The target is a Fido domain-containing protein from Peptoniphilus.

Target sequence: MRYISAKEVIKIQEKLIKRYGGSYGIREMNLLNSSIESVFQTFDGEELYPNILDKIIQISYSLIKNHCFIDGNKRIGIMILLYLLEINEVKHNLTNEDLIEIGLKVASGEMDKTNFKKIIEDNIR

Starting nanobody, numbered sequentially along the chain: QLQLVESGGGLVQAGGSMRLSCAASRNVEFGLSGWHRQAPGKQRELVAKIVLDEIFQADSVKGRFTISRDNTKNTVYLQMNSLKVEDTAVYYCAATEGLKGPLYWGQGTQVTVSS

Structure prediction before any mutation:
């Protein structure tokens, strides 16, 4: 799996704030680290997120939900979703309308991880 | 809406170097930017792409071609070194404004490598 580090995510947030406005900064560094690193955890010797798509889904969901940054959490989570799909050569037909809906509903708690996963999986080619 | 204009192509001797430029009419920092090529009688193929700060190159050009992007100028470059006759093709710039959106293409620029 091609991967992204917490440092790379922070750099992306800084670029997004520079381009689109808002406040720089990390609200919860430990949540940021866990949002990214937790997808490599095992339980009883089995990976919790065994395939590439499961890891991508979990990272992006966590970045939207955990509010790791002062601003831009939805946009960062959606951008990291698209970035990880692209660099791992996972083709998809998610529309801009899909992505807006996902970002808003995940952040509000209206969409849980199960529904998020289903939407992403249903749009993989 | 996104317009891409390639420049820098032409004739070059084998072993030589050439730099292609692609001027974008809008910012492409958060999108995919890349170079493709199409040799006579062949399908268009990816040469190199840049996604945010991550670079990808086709195996046939690794170590010889370098893609880069200057976001202050909205310009994507392809530095081509150690050129081979097999590199002869029309080179196309491709880009998106963000990671999701329509892919736009330039008109292409001819690169001809003579022996």
């Amino acid at each position: 799996m091609r991967y992204i580090s917490a440092k790379e995510v922070i750099k992306i947030q800084e670029k997004l704030i520079k381009r689109y406005g808002g406040s720089y900064g990390i609200r919860e560094m430990n949540l940021l680290n866990s949002s990214i690193e937790s997808v490599f955890q095992t339980f009883d010797g089995e990976e919790l997120y065994p395939n590439i798509l499961d890891k991508i889904i979990q990272i992006s969901y966590s970045l939207i939900k955990n509010h790791c940054f002062i601003d831009g959490n939805k946009r960062i989570g959606i951008m990291i979703l698209l970035y990880l799909l692209e660099i791992n050569e996972v083709k998809h037909n998610l529309t801009n309308e899909d992505l807006i809906e996902i970002g808003l509903k995940v952040a509000s708690g209206e969409m849980d991880k199960t529904n998020f996963k289903k939407i992403i999986e249903d749009n993989i080619r | 809406q996104l317009q891409l204009v390639e420049s820098g192509g032409g004739l070059v001797q084998a072993g030589g170097s050439m730099r292609l430029s692609c001027a974008a009419s809008r910012n492409v920092e958060f999108g995919l930017s890349g170079w493709h090529r199409q040799a006579p009688g062949k399908q268009r193929e990816l040469v190199a792409k840049i996604v945010l700060d991550e670079i990808f190159q086709a195996d046939s050009v690794k170590g010889r071609f370098t893609i880069s992007r200057d976001n202050t100028k909205n310009t994507v470059y392809l530095q081509m070194n150690s050129l081979k006759v097999e590199d002869t093709a029309v080179y196309y710039c491709a880009a998106t404004e963000g990671l999701k959106g329509p892919l736009y293409w330039g008109q292409g620029t001819q690169v001809t490598v003579s022996s």

All structures and binding outcomes described here are computational predictions, and none has been measured.

The first variant carries K100S in CDR3 and is predicted to improve binding over the starting design. Binder K100 hydrogen-bonds to the backbone of target L94 and lies against target L94, T95 and L99. The serine instead rests on target L82 and hydrogen-bonds to target N96. A short polar side chain may suit this site better than a flexible lysine with no salt-bridge partner. Although the salt bridge between binder E54 and target R2 is lost, this variant becomes the running best.

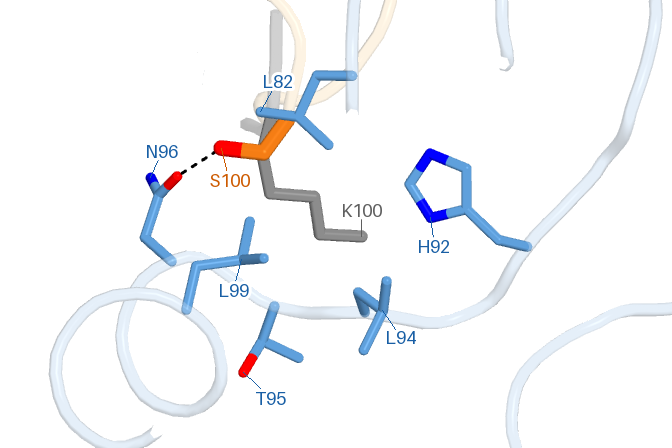
K100S, with the old side chain in gray, the new one in orange and target residues, including L82, L94 and N96, in blue. The close-ups each come from a single predicted structure, whose polar contacts are dashed; the discussion ignores those that don't recur across predictions.

Adding T96R in CDR3 is also predicted to improve binding. The threonine makes no consistent contact with the target, whereas the arginine forms a salt bridge with target E86. Its length and positive charge probably let it engage a carboxylate that threonine cannot reach. Binder N27 loses its hydrogen bond to target R19, and T96R is carried forward with K100S.

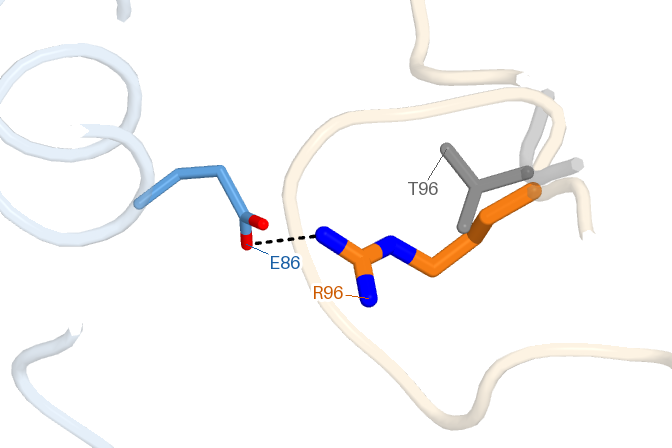
T96R beside target E86.

Combining F30T in CDR1 with L99H in CDR3 is predicted to impair binding severely. In the running best, binder F30 lies against target K15, L16 and R19, and binder L99 against target M79, L82 and Y83. The variant cannot be placed reliably on the target, so its contacts are unknown. Both mutations put a more polar side chain where a hydrophobic one was packed, a plausible cause, but their effects cannot be separated.

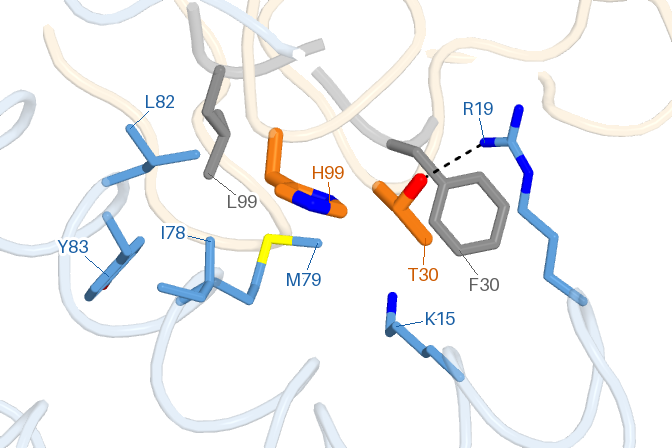
F30T and L99H with target K15, R19, M79, L82 and Y83.

The CDR2 pair V51L and E54R is predicted to impair binding. Binder V51 touches target Y83, E86 and I87, and leucine keeps only the first two. At binder position 54, arginine replaces a close approach of like charges with a salt bridge to target E8, and it hydrogen-bonds to target Y83 and the backbone of target Y3. These apparently favorable bonds may be outweighed by disturbed packing, since binder L52 also leaves target M79. Neither mutation is kept.

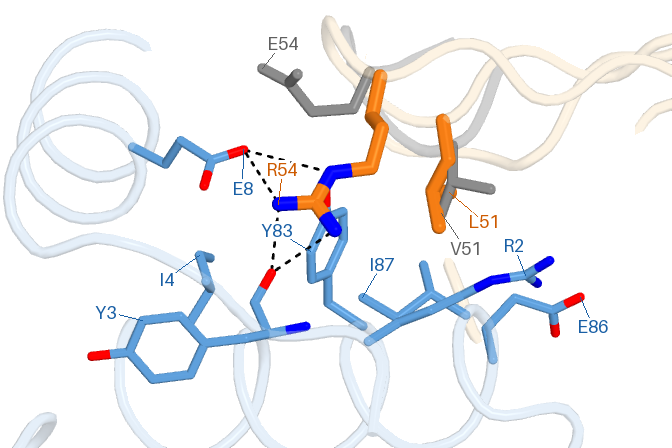
V51L and E54R with target Y3, E8, Y83, E86 and I87.

With L32A in CDR1 and E54G in CDR2, predicted binding is essentially unchanged. Binder L32 rests on target E86, and binder E54 on target Y83 near target E8. The smaller replacements only graze E86 and Y83, while binder K49 gains a hydrogen bond to the backbone of target E86. The lost packing seems either minor or compensated, and the running best stays as it is.

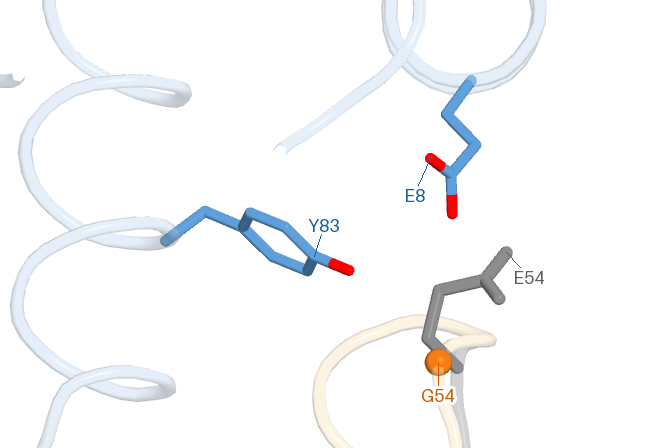
E54G with target E8 and Y83.

A variant carrying F30Q and V51L is predicted to impair binding greatly. Of the three target residues under the binder's F30 ring, K15, L16 and R19, glutamine retains only R19. Leucine at binder position 51 again loses target I87, and binder L99 comes away from target Y83. Thinner nonpolar packing at several points is a likely explanation, though it cannot be assigned to one mutation. The pair is dropped.

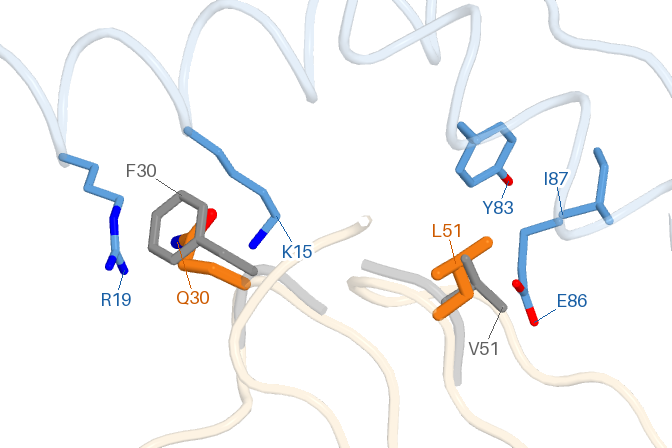
F30Q and V51L with target K15, R19, Y83, E86 and I87.

F56V in CDR2 is predicted to leave binding about the same. The phenylalanine contacts target R2 and I87, and valine keeps I87 alone. Binder K49 again picks up the backbone hydrogen bond to target E86. A smaller hydrophobic side chain appears sufficient at position 56, but the mutation is not carried forward.

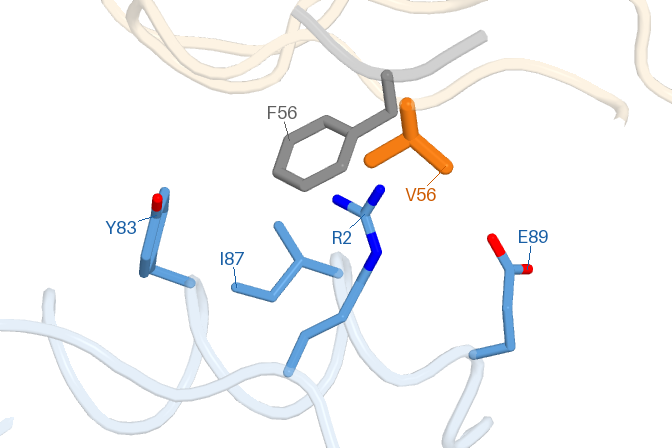
F56V with target R2, Y83, I87 and E89.

On its own, L99N is predicted to impair binding severely. The binder's leucine sits against a hydrophobic helical surface formed by target M79, L82 and Y83. No dependable bound arrangement emerges with asparagine, so new contacts cannot be described. The two side chains are broadly similar in size, which suggests that a polar amide is a poor match for this surface. Leucine is retained.

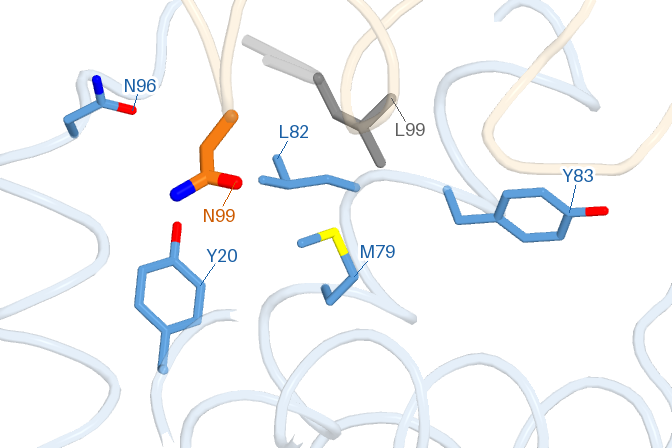
L99N, laid onto the earlier design's pose, with target Y20, M79, L82, Y83 and N96.

V51F is likewise predicted to impair binding severely. The binder's valine fits against target Y83, E86 and I87, whereas the position of the phenylalanine variant on the target is uncertain. Because the side chain remains hydrophobic, size or shape is the likelier problem, in keeping with the loss of the I87 contact when leucine occupies this position. The running best keeps V51.

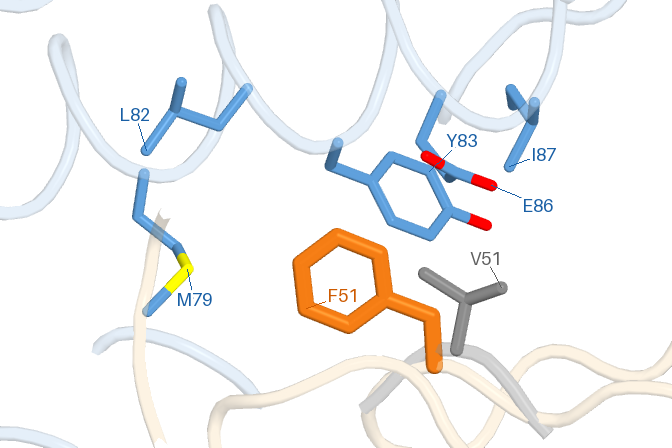
V51F with target M79, L82, Y83, E86 and I87.

At the neighboring CDR2 position, L52F is predicted to impair binding. Leucine contacts target I12, M79 and Y83, spanning two helical segments. Phenylalanine keeps I12 and M79 but trades Y83 for target K15. The flat, larger ring may fill this space less well than the branched leucine, and the mutation is not kept.

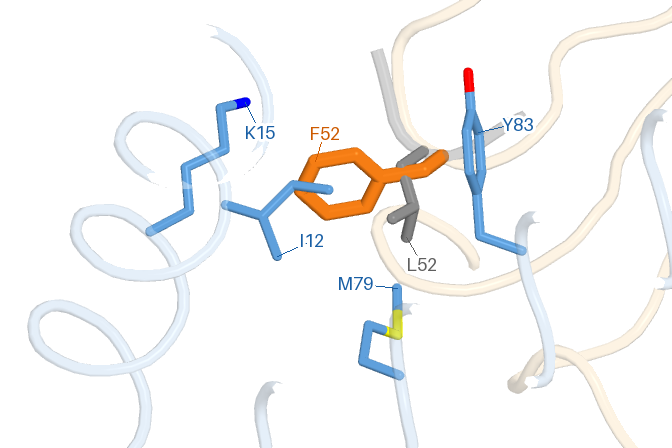
L52F with target I12, K15, M79 and Y83.

E54G alone has no appreciable effect on predicted binding. Removing the binder's glutamate takes a negative charge away from target E8, but also gives up most of the contact with target Y83. The two effects may cancel, or both may be small. The running best is unchanged.

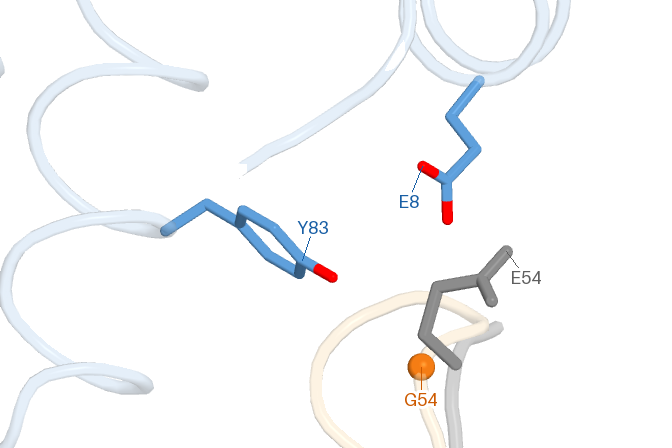
E54G beside target E8 and Y83.

The L99V variant is predicted to impair binding greatly. Where the binder's leucine reaches target M79, L82 and Y83, the shorter valine reaches only L82. Taken with L99N, this suggests that hydrophobic character is necessary but insufficient here, and that the side chain also needs the length to cover the patch. Leucine stays.

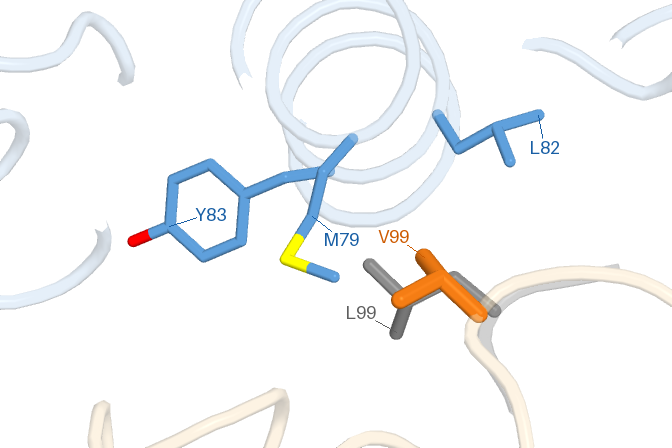
L99V with target M79, L82 and Y83.

Together, F56V and S100Q leave predicted binding about level with the running best. In this variant the valine maintains both of the phenylalanine's contacts, with target R2 and I87. Glutamine exchanges the serine's hydrogen bond to target N96 for one to the backbone of target L94. Binder position 100 thus seems to accept more than one neutral hydrogen-bonding side chain. Neither mutation is adopted.

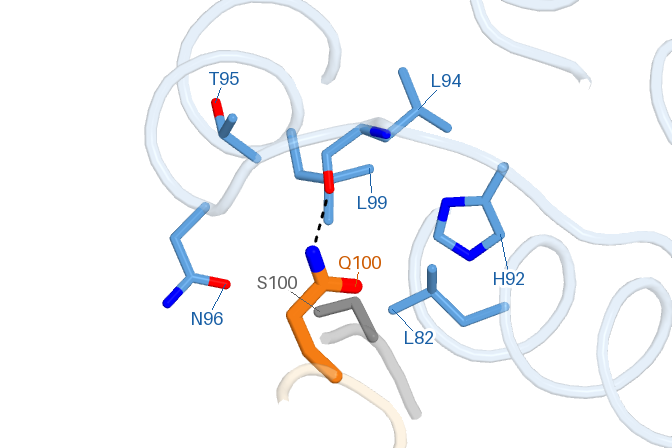
S100Q with target residues including L82, L94 and N96.

D53P in CDR2 is predicted to impair binding sharply. The aspartate lies against target K15 and forms a salt bridge with it. Proline has no charge to offer and instead touches target E8, I12 and Y83, while neighboring binder L52 moves off target I12 and M79 and onto K15. The cost probably reflects both the lost ion pair and a loop reshaped by proline's constrained backbone. D53 is retained.

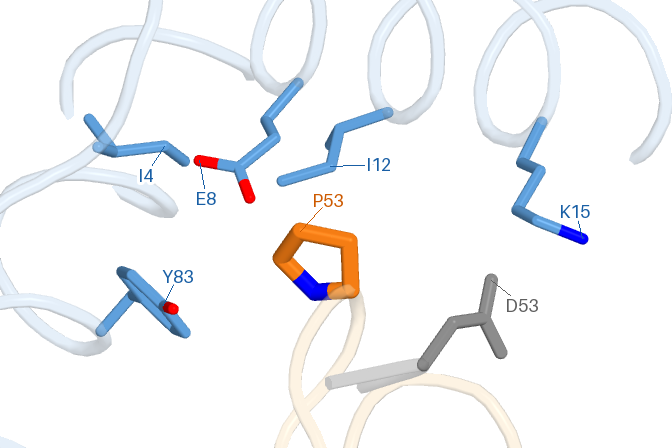
D53P with target I4, E8, I12, K15 and Y83.

Pairing L32A with G98E in CDR3 is predicted to improve binding. Binder G98 has no persistent target contact, whereas glutamate forms a salt bridge with target R19. Alanine preserves the leucine's contact with target E86, a residue that also gains a backbone hydrogen bond from binder K49 and packing from binder L99. The new salt bridge is a plausible contributor, given that L32A brought no predicted gain alongside E54G, but G98E is not tested alone. Both mutations join K100S and T96R in the running best.

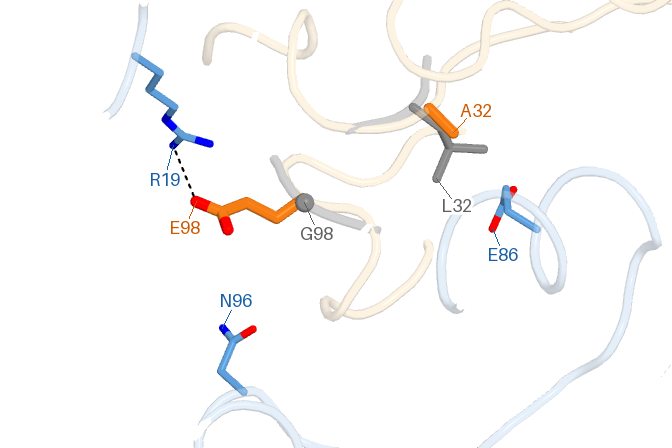
L32A and G98E with target R19, E86 and N96.

Q57Y in CDR2 is predicted to make little difference to binding. Glutamine and tyrosine each only brush target R2, so this position probably lies too far toward the rim for an aromatic ring to add useful packing. The mutation is not kept.

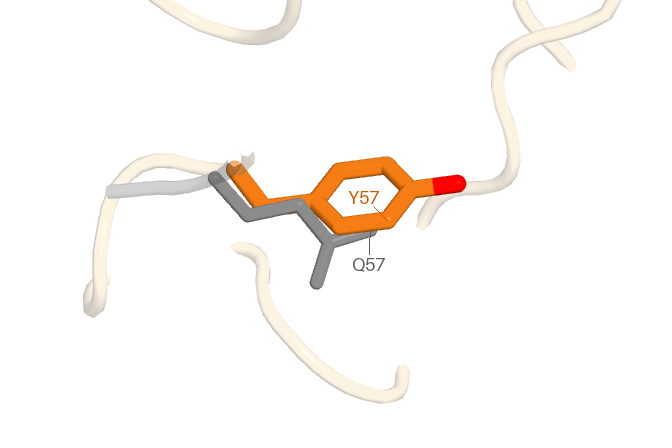
Q57Y, with no target residue close enough to be drawn.

The combination of E29L in CDR1 and V51L is predicted to impair binding severely. Binder E29 forms a salt bridge with target K15, which the uncharged leucine hardly reaches. At binder position 51, leucine once more loses target I87. Binder L52 also leaves target K15 and M79, and binder K49 loses its backbone hydrogen bond to target E86. Extra packing by binder F30 on target L16 and M79 apparently does not compensate. Either mutation could contribute, and both are dropped.

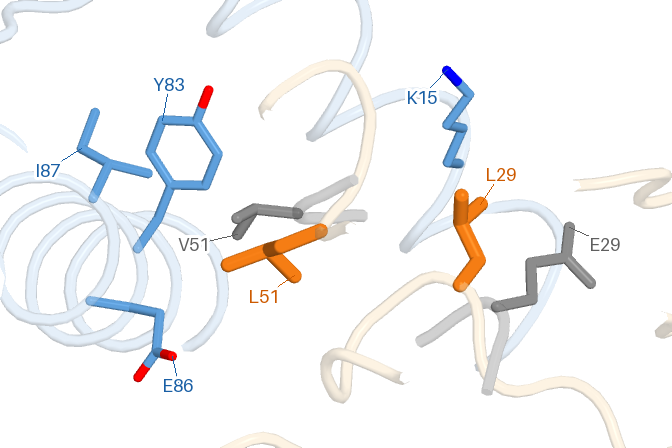
E29L and V51L with target K15, Y83, E86 and I87.

Introduced alone, E54R leaves predicted binding much as it was. In the running best, binder E54 rests on target Y83 and forms a salt bridge with target K11, while lying near the like-charged target E8. Arginine pairs with E8 instead and hydrogen-bonds to target Y83 and the backbone of target Y3, apparently an even exchange. This points to V51L as the likelier liability in the earlier pairing with E54R, although the surrounding design differs. The running best stands.

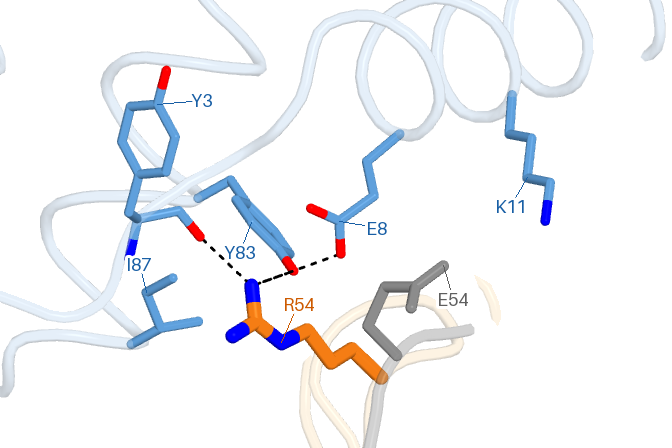
E54R with target Y3, E8, K11, Y83 and I87.

A variant with V28T in CDR1 and E54G is predicted to improve binding. Neither valine nor threonine at binder position 28 makes a lasting target contact. Glycine removes the charge near target E8, along with the salt bridge to target K11 and most of the contact with target Y83. Elsewhere, binder K49 gains a salt bridge with target E89. The contacts do not clearly explain the result, as E54G was neutral in an earlier design and V28T is not tested alone. Both mutations are carried forward.

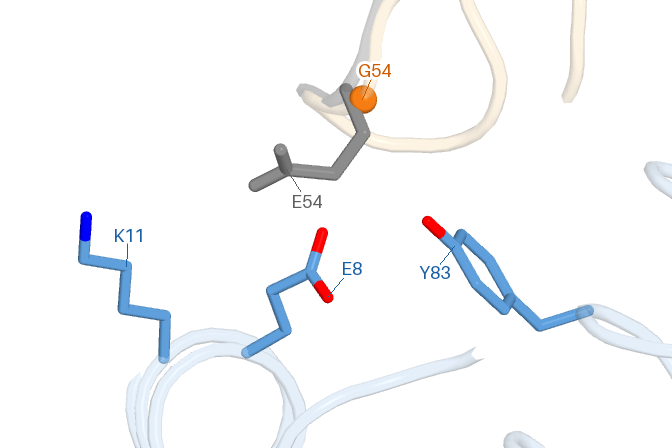
E54G with target E8, K11 and Y83.

The best design overall carries V28T, L32A, E54G, T96R, G98E and K100S. It is predicted to bind far better than the starting nanobody, and its interface is modelled with confidence.

Final sequence: QLQLVESGGGLVQAGGSMRLSCAASRNTEFGASGWHRQAPGKQRELVAKIVLDGIFQADSVKGRFTISRDNTKNTVYLQMNSLKVEDTAVYYCAAREELSGPLYWGQGTQVTVSS

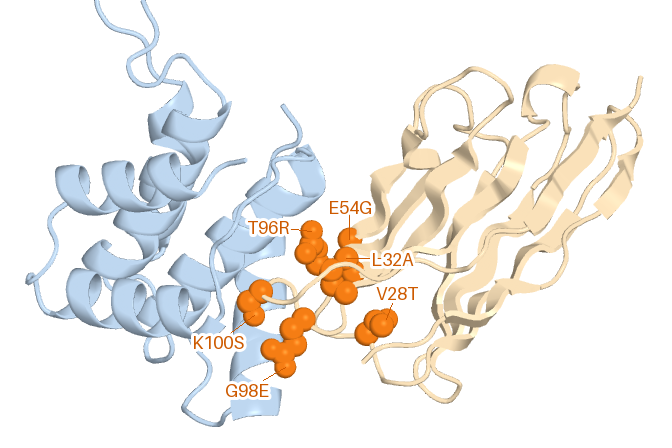
The final complex, with the target in pale blue, the binder in pale orange and side chains that differ from the start as orange spheres.

The predictions favor a binder with closely fitted aliphatic side chains on the target's helical surface around I12, M79, L82, Y83 and I87. Binder position 99 favors leucine, apparently for both its reach and its nonpolar character. Position 51 favors valine, as every variant with a larger residue there fares worse, although leucine appears only alongside other mutations. Position 52 favors leucine over phenylalanine. Binder F30, against target K15 and R19, also seems worth preserving, with the caveat that its polar replacements occur only in pairs.

Around this core, the predictions favor complementary charges: acidic binder residues at 29 and 53 for target K15 and at 98 for target R19, and basic binder residues at 49 and 96 for target E86, with K49 also reaching target E89. Binder position 100 favors a neutral hydrogen-bonding residue, serine or glutamine, over lysine. Binder positions 32, 54, 56 and 57 are more tolerant, and added contacts at 54 do not by themselves improve predicted binding. The changes to avoid are a shorter or polar side chain at binder position 99, extra bulk at 51 or 52, proline at 53 and, less certainly, loss of the ring at 30 or the negative charge at 29.